Engineer: The target is an RNA polymerase sigma-70 region 4 domain-containing protein from Chloroflexota: MPNISDNTLHQLDALNNWLGAVYGEGTAFGTLLLDAGFSEAEIEQIKRQHLSEFLQAVIDLMAGYTDLSNEWRNRLMVQHYGLIDGKPVALHAIGDSVGVNEHRIRQLVKKRLDLYRDPKRQAKFQYDFAAIGRRLLDNESSSQG

The starting minibinder, our first parent sequence, is: MTEEDKKLTDEELIKKFLKQLKEGIKQYKEVAKKMSDGEDKRLHKYLFKAEIKYKIKRLINFIKKRNQ

Predicted complex (target, then binder):
């Protein structure tokens, strides 16, 4: 039986939604890796055996693209999509929690998404995304530390 | 959790986490001090608290799993 938790499956859904928002409808975990030269067998292996580790590394990668003064804006986007825990938070719910208009929350998230939609950042992210997958497959064949 | 983190004892992990938390609070305060917008301040605080809660949960879960 698979060891993939419901939380991890929801995180994968969250990632796929975010990738669709950044790269365009139809882009997902698997299609992005296919475009980067992974075989379907390799993608399935990552999904079956390394999904939780992969998703955590992607979140860490996204944090590395954010400077200190904008880190909270990245955290807003990440929370809305539910990338960390698989539990998206609606824009109105975030706004209600802090007494901020939903429109303001939407604008902040949109501005953050637009930064990732820059073609150079898309290319860099895809390269780093693929590097995570390649690393996890290579570590499968070596000693675990 | 990095591969190097996995080699640390529970006590070393907790000490490292507390050091990172202290630095994180310092950085939070530096950003907050420069903010002039009240709505941004409330969002910044809310999001920082959520991040800390998540990091604590992740640390606790790692330690529990490792000590099973």
């Amino acid at each position: 039986m698979p060891n993939i938790s419901d939380n991890t499956l929801h995180q994968l859904d969250a990632l796929n939604n975010w990738l669709g928002a950044v790269y365009g409808e139809g882009t997902a975990f698997g299609t992005l890796l296919l475009d980067a030269g992974f075989s379907e067998a390799e993608i399935e292996q990552i999904k079956r055996q390394h999904l939780s580790e992969f998703l955590q590394a992607v979140i860490d990668l996204m944090a590395g693209y954010t400077d200190l003064s904008n880190e909270w804006r990245n955290r807003l986007m990440v929370q809305h999509y539910g990338l960390i825990d698989g539990k998206p938070v609606a824009l109105h719910a975030i706004g209600d929690s802090v007494g901020v208009n939903e429109h303001r929350i939407r604008q902040l998230v949109k501005k953050r998404l637009d930064l990732y939609r820059d073609p150079k950042r898309q290319a860099k992210f895809q390269y780093d995304f693929a590097a995570i997958g390649r690393r996890l497959l290579d570590n499968e064949s070596s000693s675990q530390g | 959790m990095t591969e190097e983190d996995k080699k640390l004892t529970d006590e070393e992990l907790i000490k490292k986490f507390l050091k990172q938390l202290k630095e994180g609070i310092k950085q939070y305060k530096e950003v907050a001090k420069k903010m002039s917008d009240g709505e941004d301040k409330r969002l910044h605080k809310y999001l920082f608290k959520a991040e800390i809660k998540y990091k604590i949960k992740r640390l606790i879960n790692f330690i529990k799993k490792r000590n099973q």

What is the site like?

Analyst: It is mostly helical. The target's Leu68, Trp72, Leu76, Val98, Val100 and Ile105 offer hydrophobic surface, bordered by polar Arg75, Gln79 and Arg104. The binder's third helix makes most of the contacts, and its second lies against target Leu68. All structures and outcomes here are computed, with no binding measurements behind them.

Engineer: Does Gln27→Arg + Val31→Ser in the binder do anything to binding at all?

Analyst: Yes, the pair is predicted to weaken it. Arg27 keeps glutamine's contact with target Leu68, but the small, polar Ser31 loses valine's packing against Leu68 and Ser69. That loss is the likelier cause, though the edits come together.

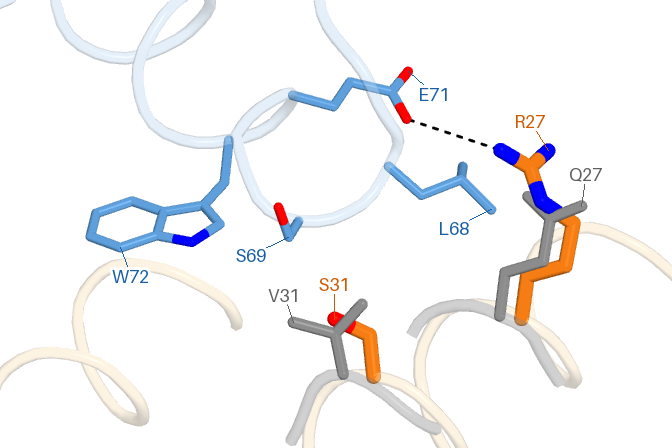
Gln27→Arg + Val31→Ser near target Leu68 and Ser69, with old side chains gray, new ones orange and target residues blue. Here and below, any dashes link polar atoms that lie close in one sampled model; a bond that most other predictions lack is treated as absent in the text.

Engineer: What is the impact of Glu39→Met on binding strength?

Analyst: Predicted strength falls sharply. Glu39, in the third helix, rests against target Val100, while the methionine variant has no reliable placement. Losing a negative charge near target Arg104 may matter, but the original contact alone doesn't explain the drop.

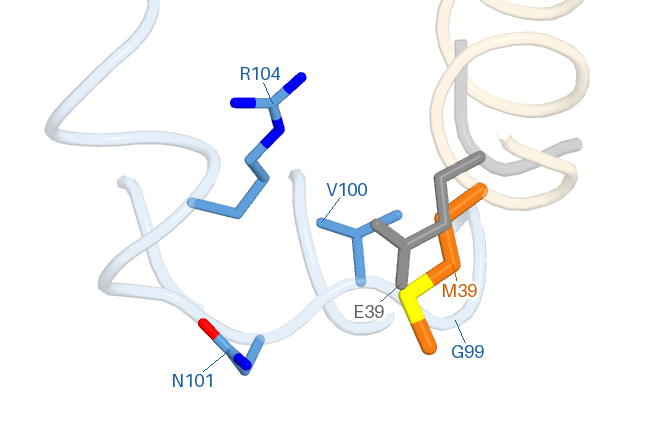
Glu39→Met beside target Val100 and Arg104.

Engineer: How does Tyr46→Ala change binding?

Analyst: It erodes predicted binding. Tyr46 hydrogen-bonds to target Gln79 and packs against Gln79, Ser97 and Val98. Alanine only grazes Val98, so it probably leaves this patch uncovered. Binder Glu3 also ends up near the like-charged target Glu53.

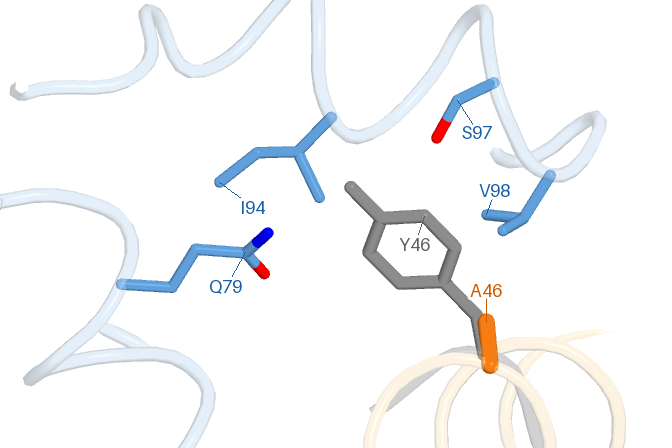
Tyr46→Ala with target Gln79, Ser97 and Val98.

Engineer: Good or bad for binding: Leu43→Gly?

Analyst: Very bad, by prediction. Leu43 nestles among the target's Trp72, Val98, Val100 and Ile105, and with glycine the complex becomes uncertain. Removing the side chain presumably empties that hydrophobic pocket, and glycine can also loosen a helix.

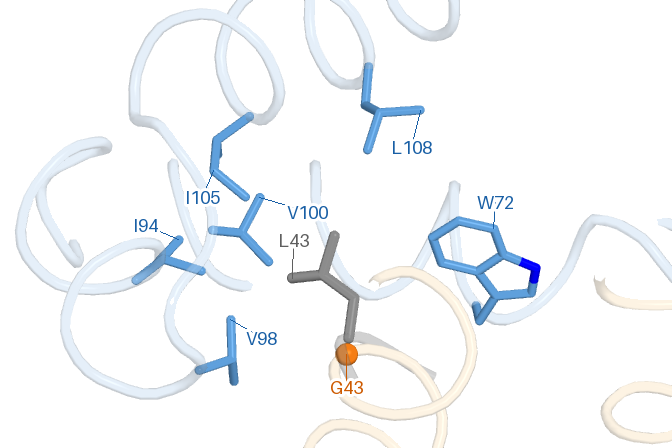
Leu43→Gly overlaid on the parent's pose, amid target Trp72, Val98, Val100 and Ile105.

Engineer: Does Val31→Ile + His44→Phe make any difference?

Analyst: Yes, modelled binding weakens. Though larger than valine, Ile31 only brushes target Leu68 and loses Ser69. Phe44 lies on target Trp72 as histidine does. Binder Tyr46 stops packing against target Gln79, and a new salt bridge from binder Lys6 to target Glu53 apparently fails to compensate.

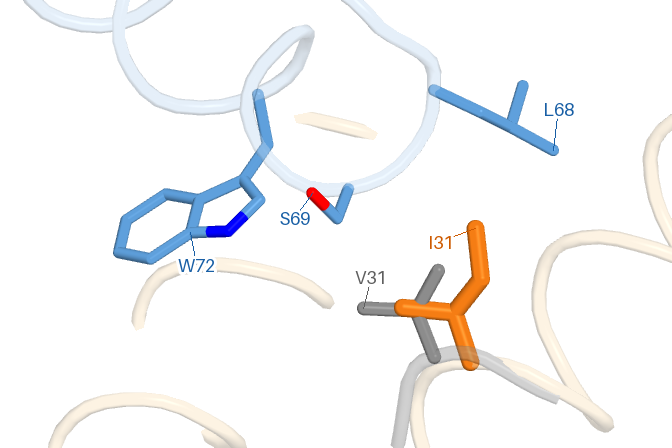
Val31→Ile near target Leu68, Ser69 and Trp72.

Engineer: How does Gln27→Arg + Tyr46→His affect binding strength?

Analyst: Predicted strength increases, and this becomes the parent sequence. Arg27 stays against target Leu68. His46 keeps the hydrogen bond to target Gln79, but of tyrosine's packing partners retains only Val98. A smaller polar ring seems sufficient, although the contacts don't explain the gain or say which edit supplies it.

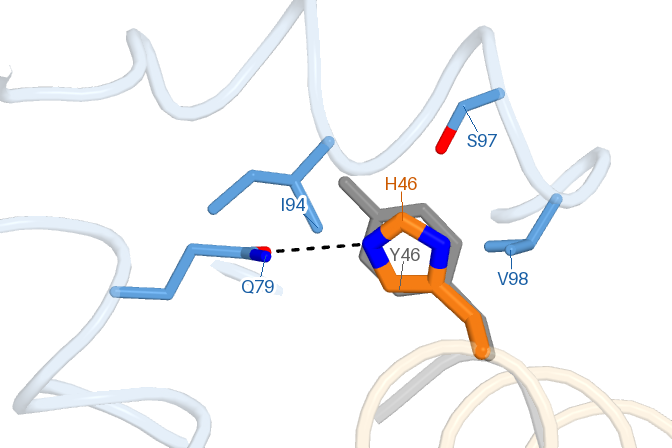
Tyr46→His with target Gln79, Ser97 and Val98.

Engineer: Briefly, what does Leu43→Met do?

Analyst: It severely erodes predicted binding. Leucine's contacts with target Trp72, Val98, Val100 and Ile105 give way to an uncertain binding arrangement. Methionine is also hydrophobic, but longer and more flexible, and may not settle into the pocket in this particular parent sequence.

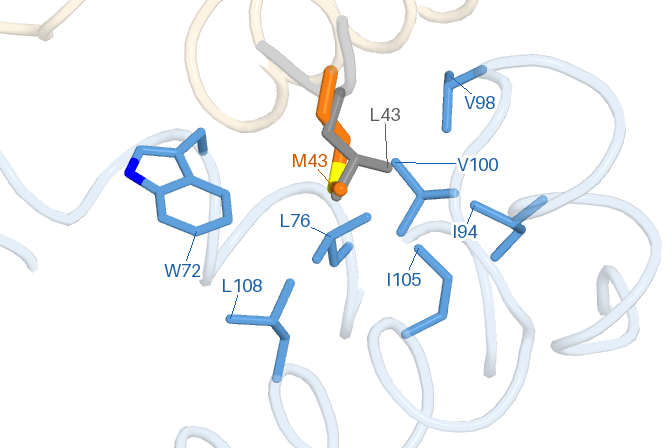
Leu43→Met among target Trp72, Val98, Val100 and Ile105.

Engineer: Is Arg42→Tyr + Leu43→Ile good or bad?

Analyst: Very bad in the model, with no convincing way to dock. Arg42 packs on target Val98 and hydrogen-bonds to the backbone of Val98 and Gly99, which tyrosine would struggle to reproduce. Isoleucine branches closer to the backbone than leucine and may fit the pocket poorly. Either could be responsible.

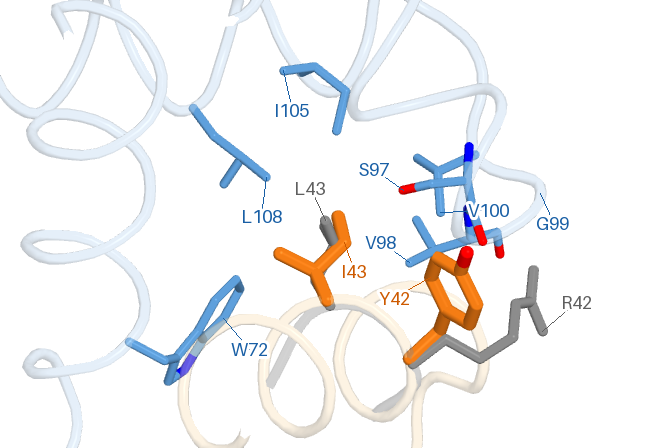
Arg42→Tyr + Leu43→Ile overlaid on the parent's pose, near target Trp72, Val98 and Gly99.

Engineer: Does His44→Lys + Glu51→Pro change binding at all?

Analyst: Yes, it is expected to weaken greatly, and the binder's position is unresolved. In the parent, His44 lies on target Trp72 and Glu51 forms a salt bridge with target Arg75. The edits remove both the ring and the acid, and proline probably disrupts the third helix too.

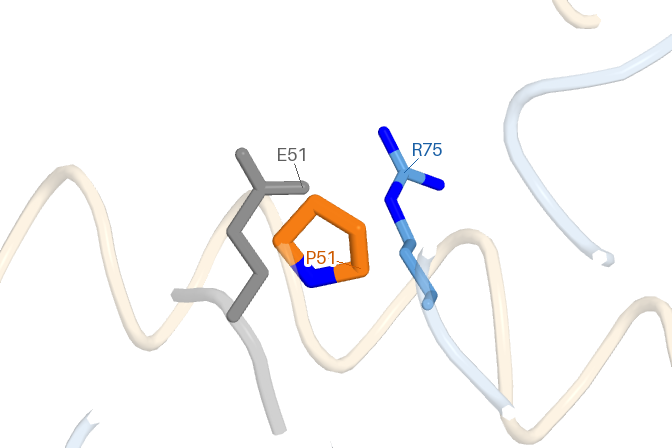
Glu51→Pro beside target Arg75.

Engineer: What is the impact of Glu30→Ile?

Analyst: Computed binding strength increases, so the parent sequence takes this edit. Glu30, in the second helix, has no lasting target contact, whereas isoleucine packs against target Leu68, a natural hydrophobic partner. Binder Arg27 also gains a salt bridge to target Glu71, perhaps because a competing acid on its own helix is gone.

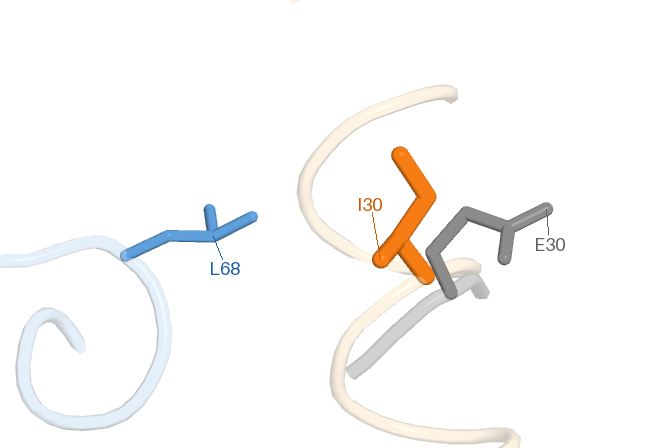
Glu30→Ile beside target Leu68.

Engineer: In short, how does Leu43→Met + Ala50→Thr change binding?

Analyst: It boosts predicted binding, and both edits join the parent sequence. Met43 keeps leucine's four partners and also reaches target Leu108. Thr50 packs against target Gln79, which alanine hardly reaches. Gln79 trades its hydrogen bond with binder His46 for one with the backbone of Leu47, and its packing with Leu47 for Tyr54. Binder Glu39 gains a salt bridge to target Arg104.

Methionine alone fares very poorly earlier, so its fit seems to depend on context. Thr50, Ile30 or both could make the difference.

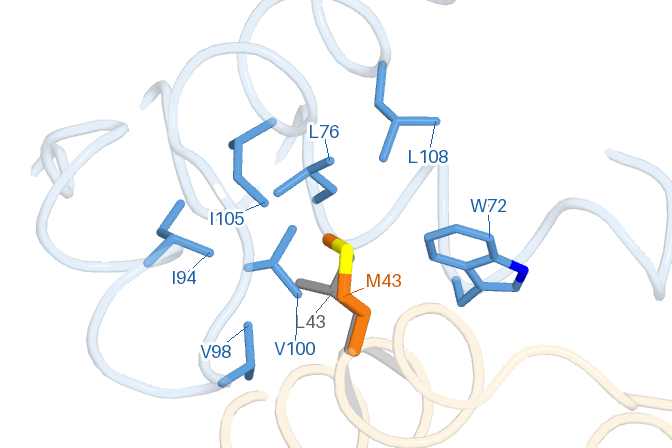
Leu43→Met with target Trp72, Val98, Val100, Ile105 and Leu108.

Engineer: Good or bad for binding: His46→Tyr?

Analyst: Neither, as predicted, so His46 stays. Tyrosine adds target Ser97 to the Val98 contact, and neither ring now hydrogen-bonds to Gln79. Either seems to cover this patch adequately, which cautions against crediting histidine for the earlier gain.

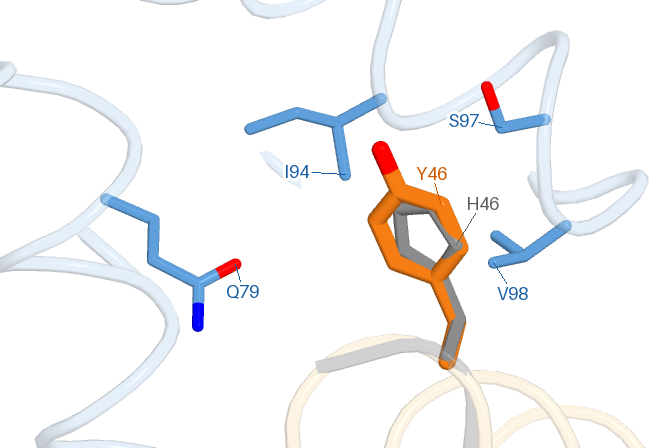
His46→Tyr near target Gln79, Ser97 and Val98.

Engineer: Does Tyr54→Phe do anything to binding?

Analyst: Not really, it is neutral in the model, and Tyr54 stays. Phenylalanine loses the contact with target Gln79 but still packs on loop residues Ile84 and Asp85, suggesting the hydroxyl is dispensable.

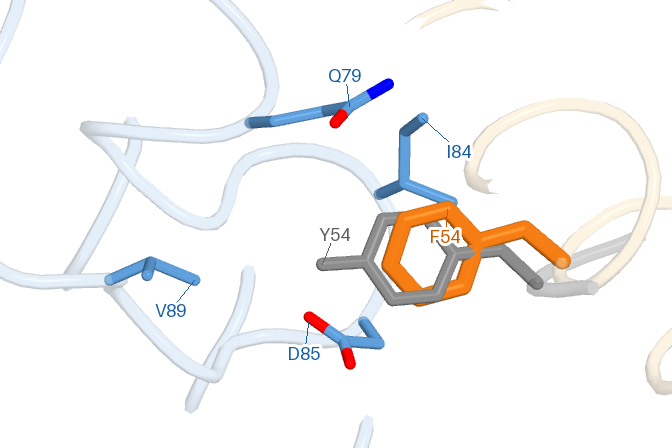
Tyr54→Phe with target Gln79, Ile84 and Asp85.

Engineer: How does Arg27→Gln + Glu39→Ala affect binding strength?

Analyst: Predicted strength decreases. Gln27 still touches target Leu68 but loses the salt bridge to Glu71. Ala39 loses the bridge to target Arg104 and only skims Val100. Binder Ile30 also slips off Leu68. The charge pairs probably help, though their shares can't be separated.

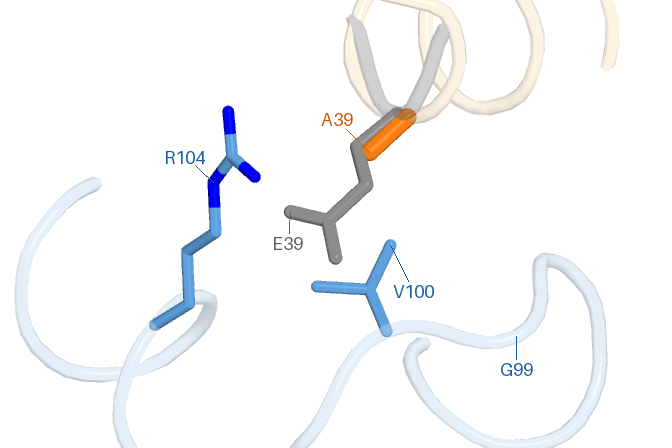
Glu39→Ala beside target Val100 and Arg104.

Engineer: Briefly, what does Arg27→Leu + His44→Ile do?

Analyst: It heavily erodes modelled binding, leaving no dependable arrangement. Leucine could suit target Leu68 but cannot pair with Glu71, and isoleucine lacks histidine's flat ring against target Trp72. Both poorly faring ring replacements at 44 come with another edit, so its role remains an inference.

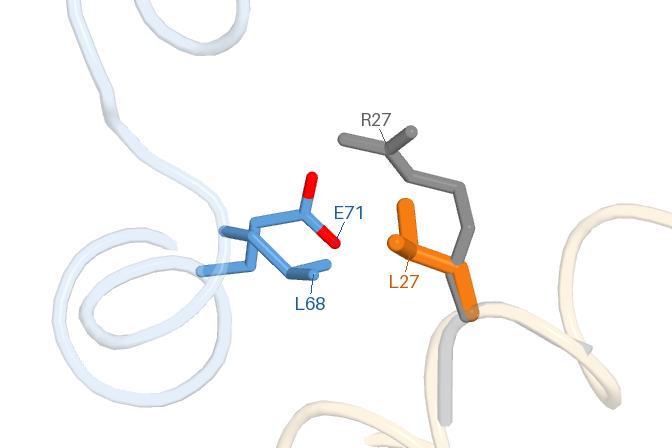
Arg27→Leu overlaid on the parent's pose, near target Leu68 and Glu71.

Engineer: Good or bad: Leu47→Trp + Tyr54→Ile?

Analyst: Predicted to be very bad, with the docking uncertain. Leu47 fits against target Trp72, Arg75 and Leu76, where tryptophan may be too bulky. Isoleucine at 54 also removes the ring lying on target Gln79, Ile84 and Asp85.

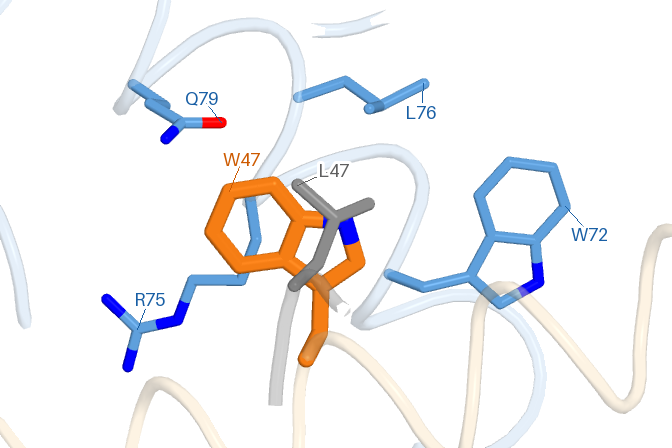
Leu47→Trp among target Trp72, Arg75, Leu76 and Gln79.

Engineer: Which design comes out best overall?

Analyst: The one carrying Gln27→Arg + Glu30→Ile + Leu43→Met + Tyr46→His + Ala50→Thr. Its interface is confidently modelled, and it is predicted to bind far better than the start: MTEEDKKLTDEELIKKFLKQLKEGIKRYKIVAKKMSDGEDKRMHKHLFKTEIKYKIKRLINFIKKRNQ

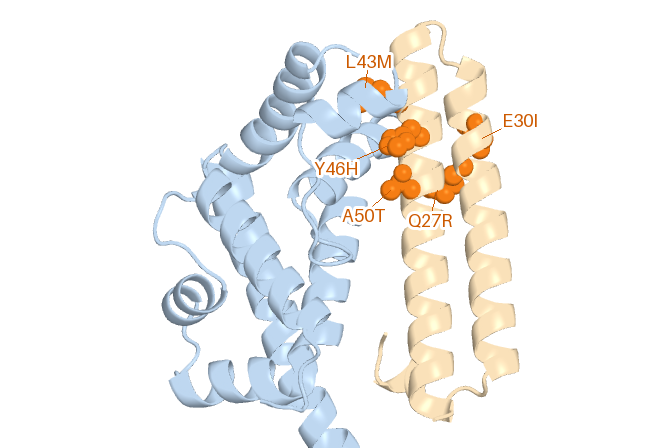
The final complex, with the target pale blue, the binder pale orange and side chains that differ from the start as orange spheres.

Engineer: So what does this target want from a binder?

Analyst: The predictions favor well-fitted hydrophobic side chains at binder positions 43 and 47, around target Trp72: leucine at 47, and leucine or, with the right neighbors, methionine at 43. Ile30 and Val31 cover target Leu68. Rings appear to suit 44, 46 and 54, with histidine or tyrosine at 46 and tyrosine or phenylalanine at 54, while Thr50 meets target Gln79.

Around that core, they favor complementary charges: binder Arg27 with target Glu71, Asp37, Glu39 and Asp40 with Arg104, and Glu51 with Arg75. Binder Arg42 holds the target backbone at Val98 and Gly99.

They disfavor stripping the side chain at 43 or 46 and losing the acid at 39. With less certainty, since those edits come in pairs, they also disfavor serine at 31, proline in the third helix and extra bulk at 47.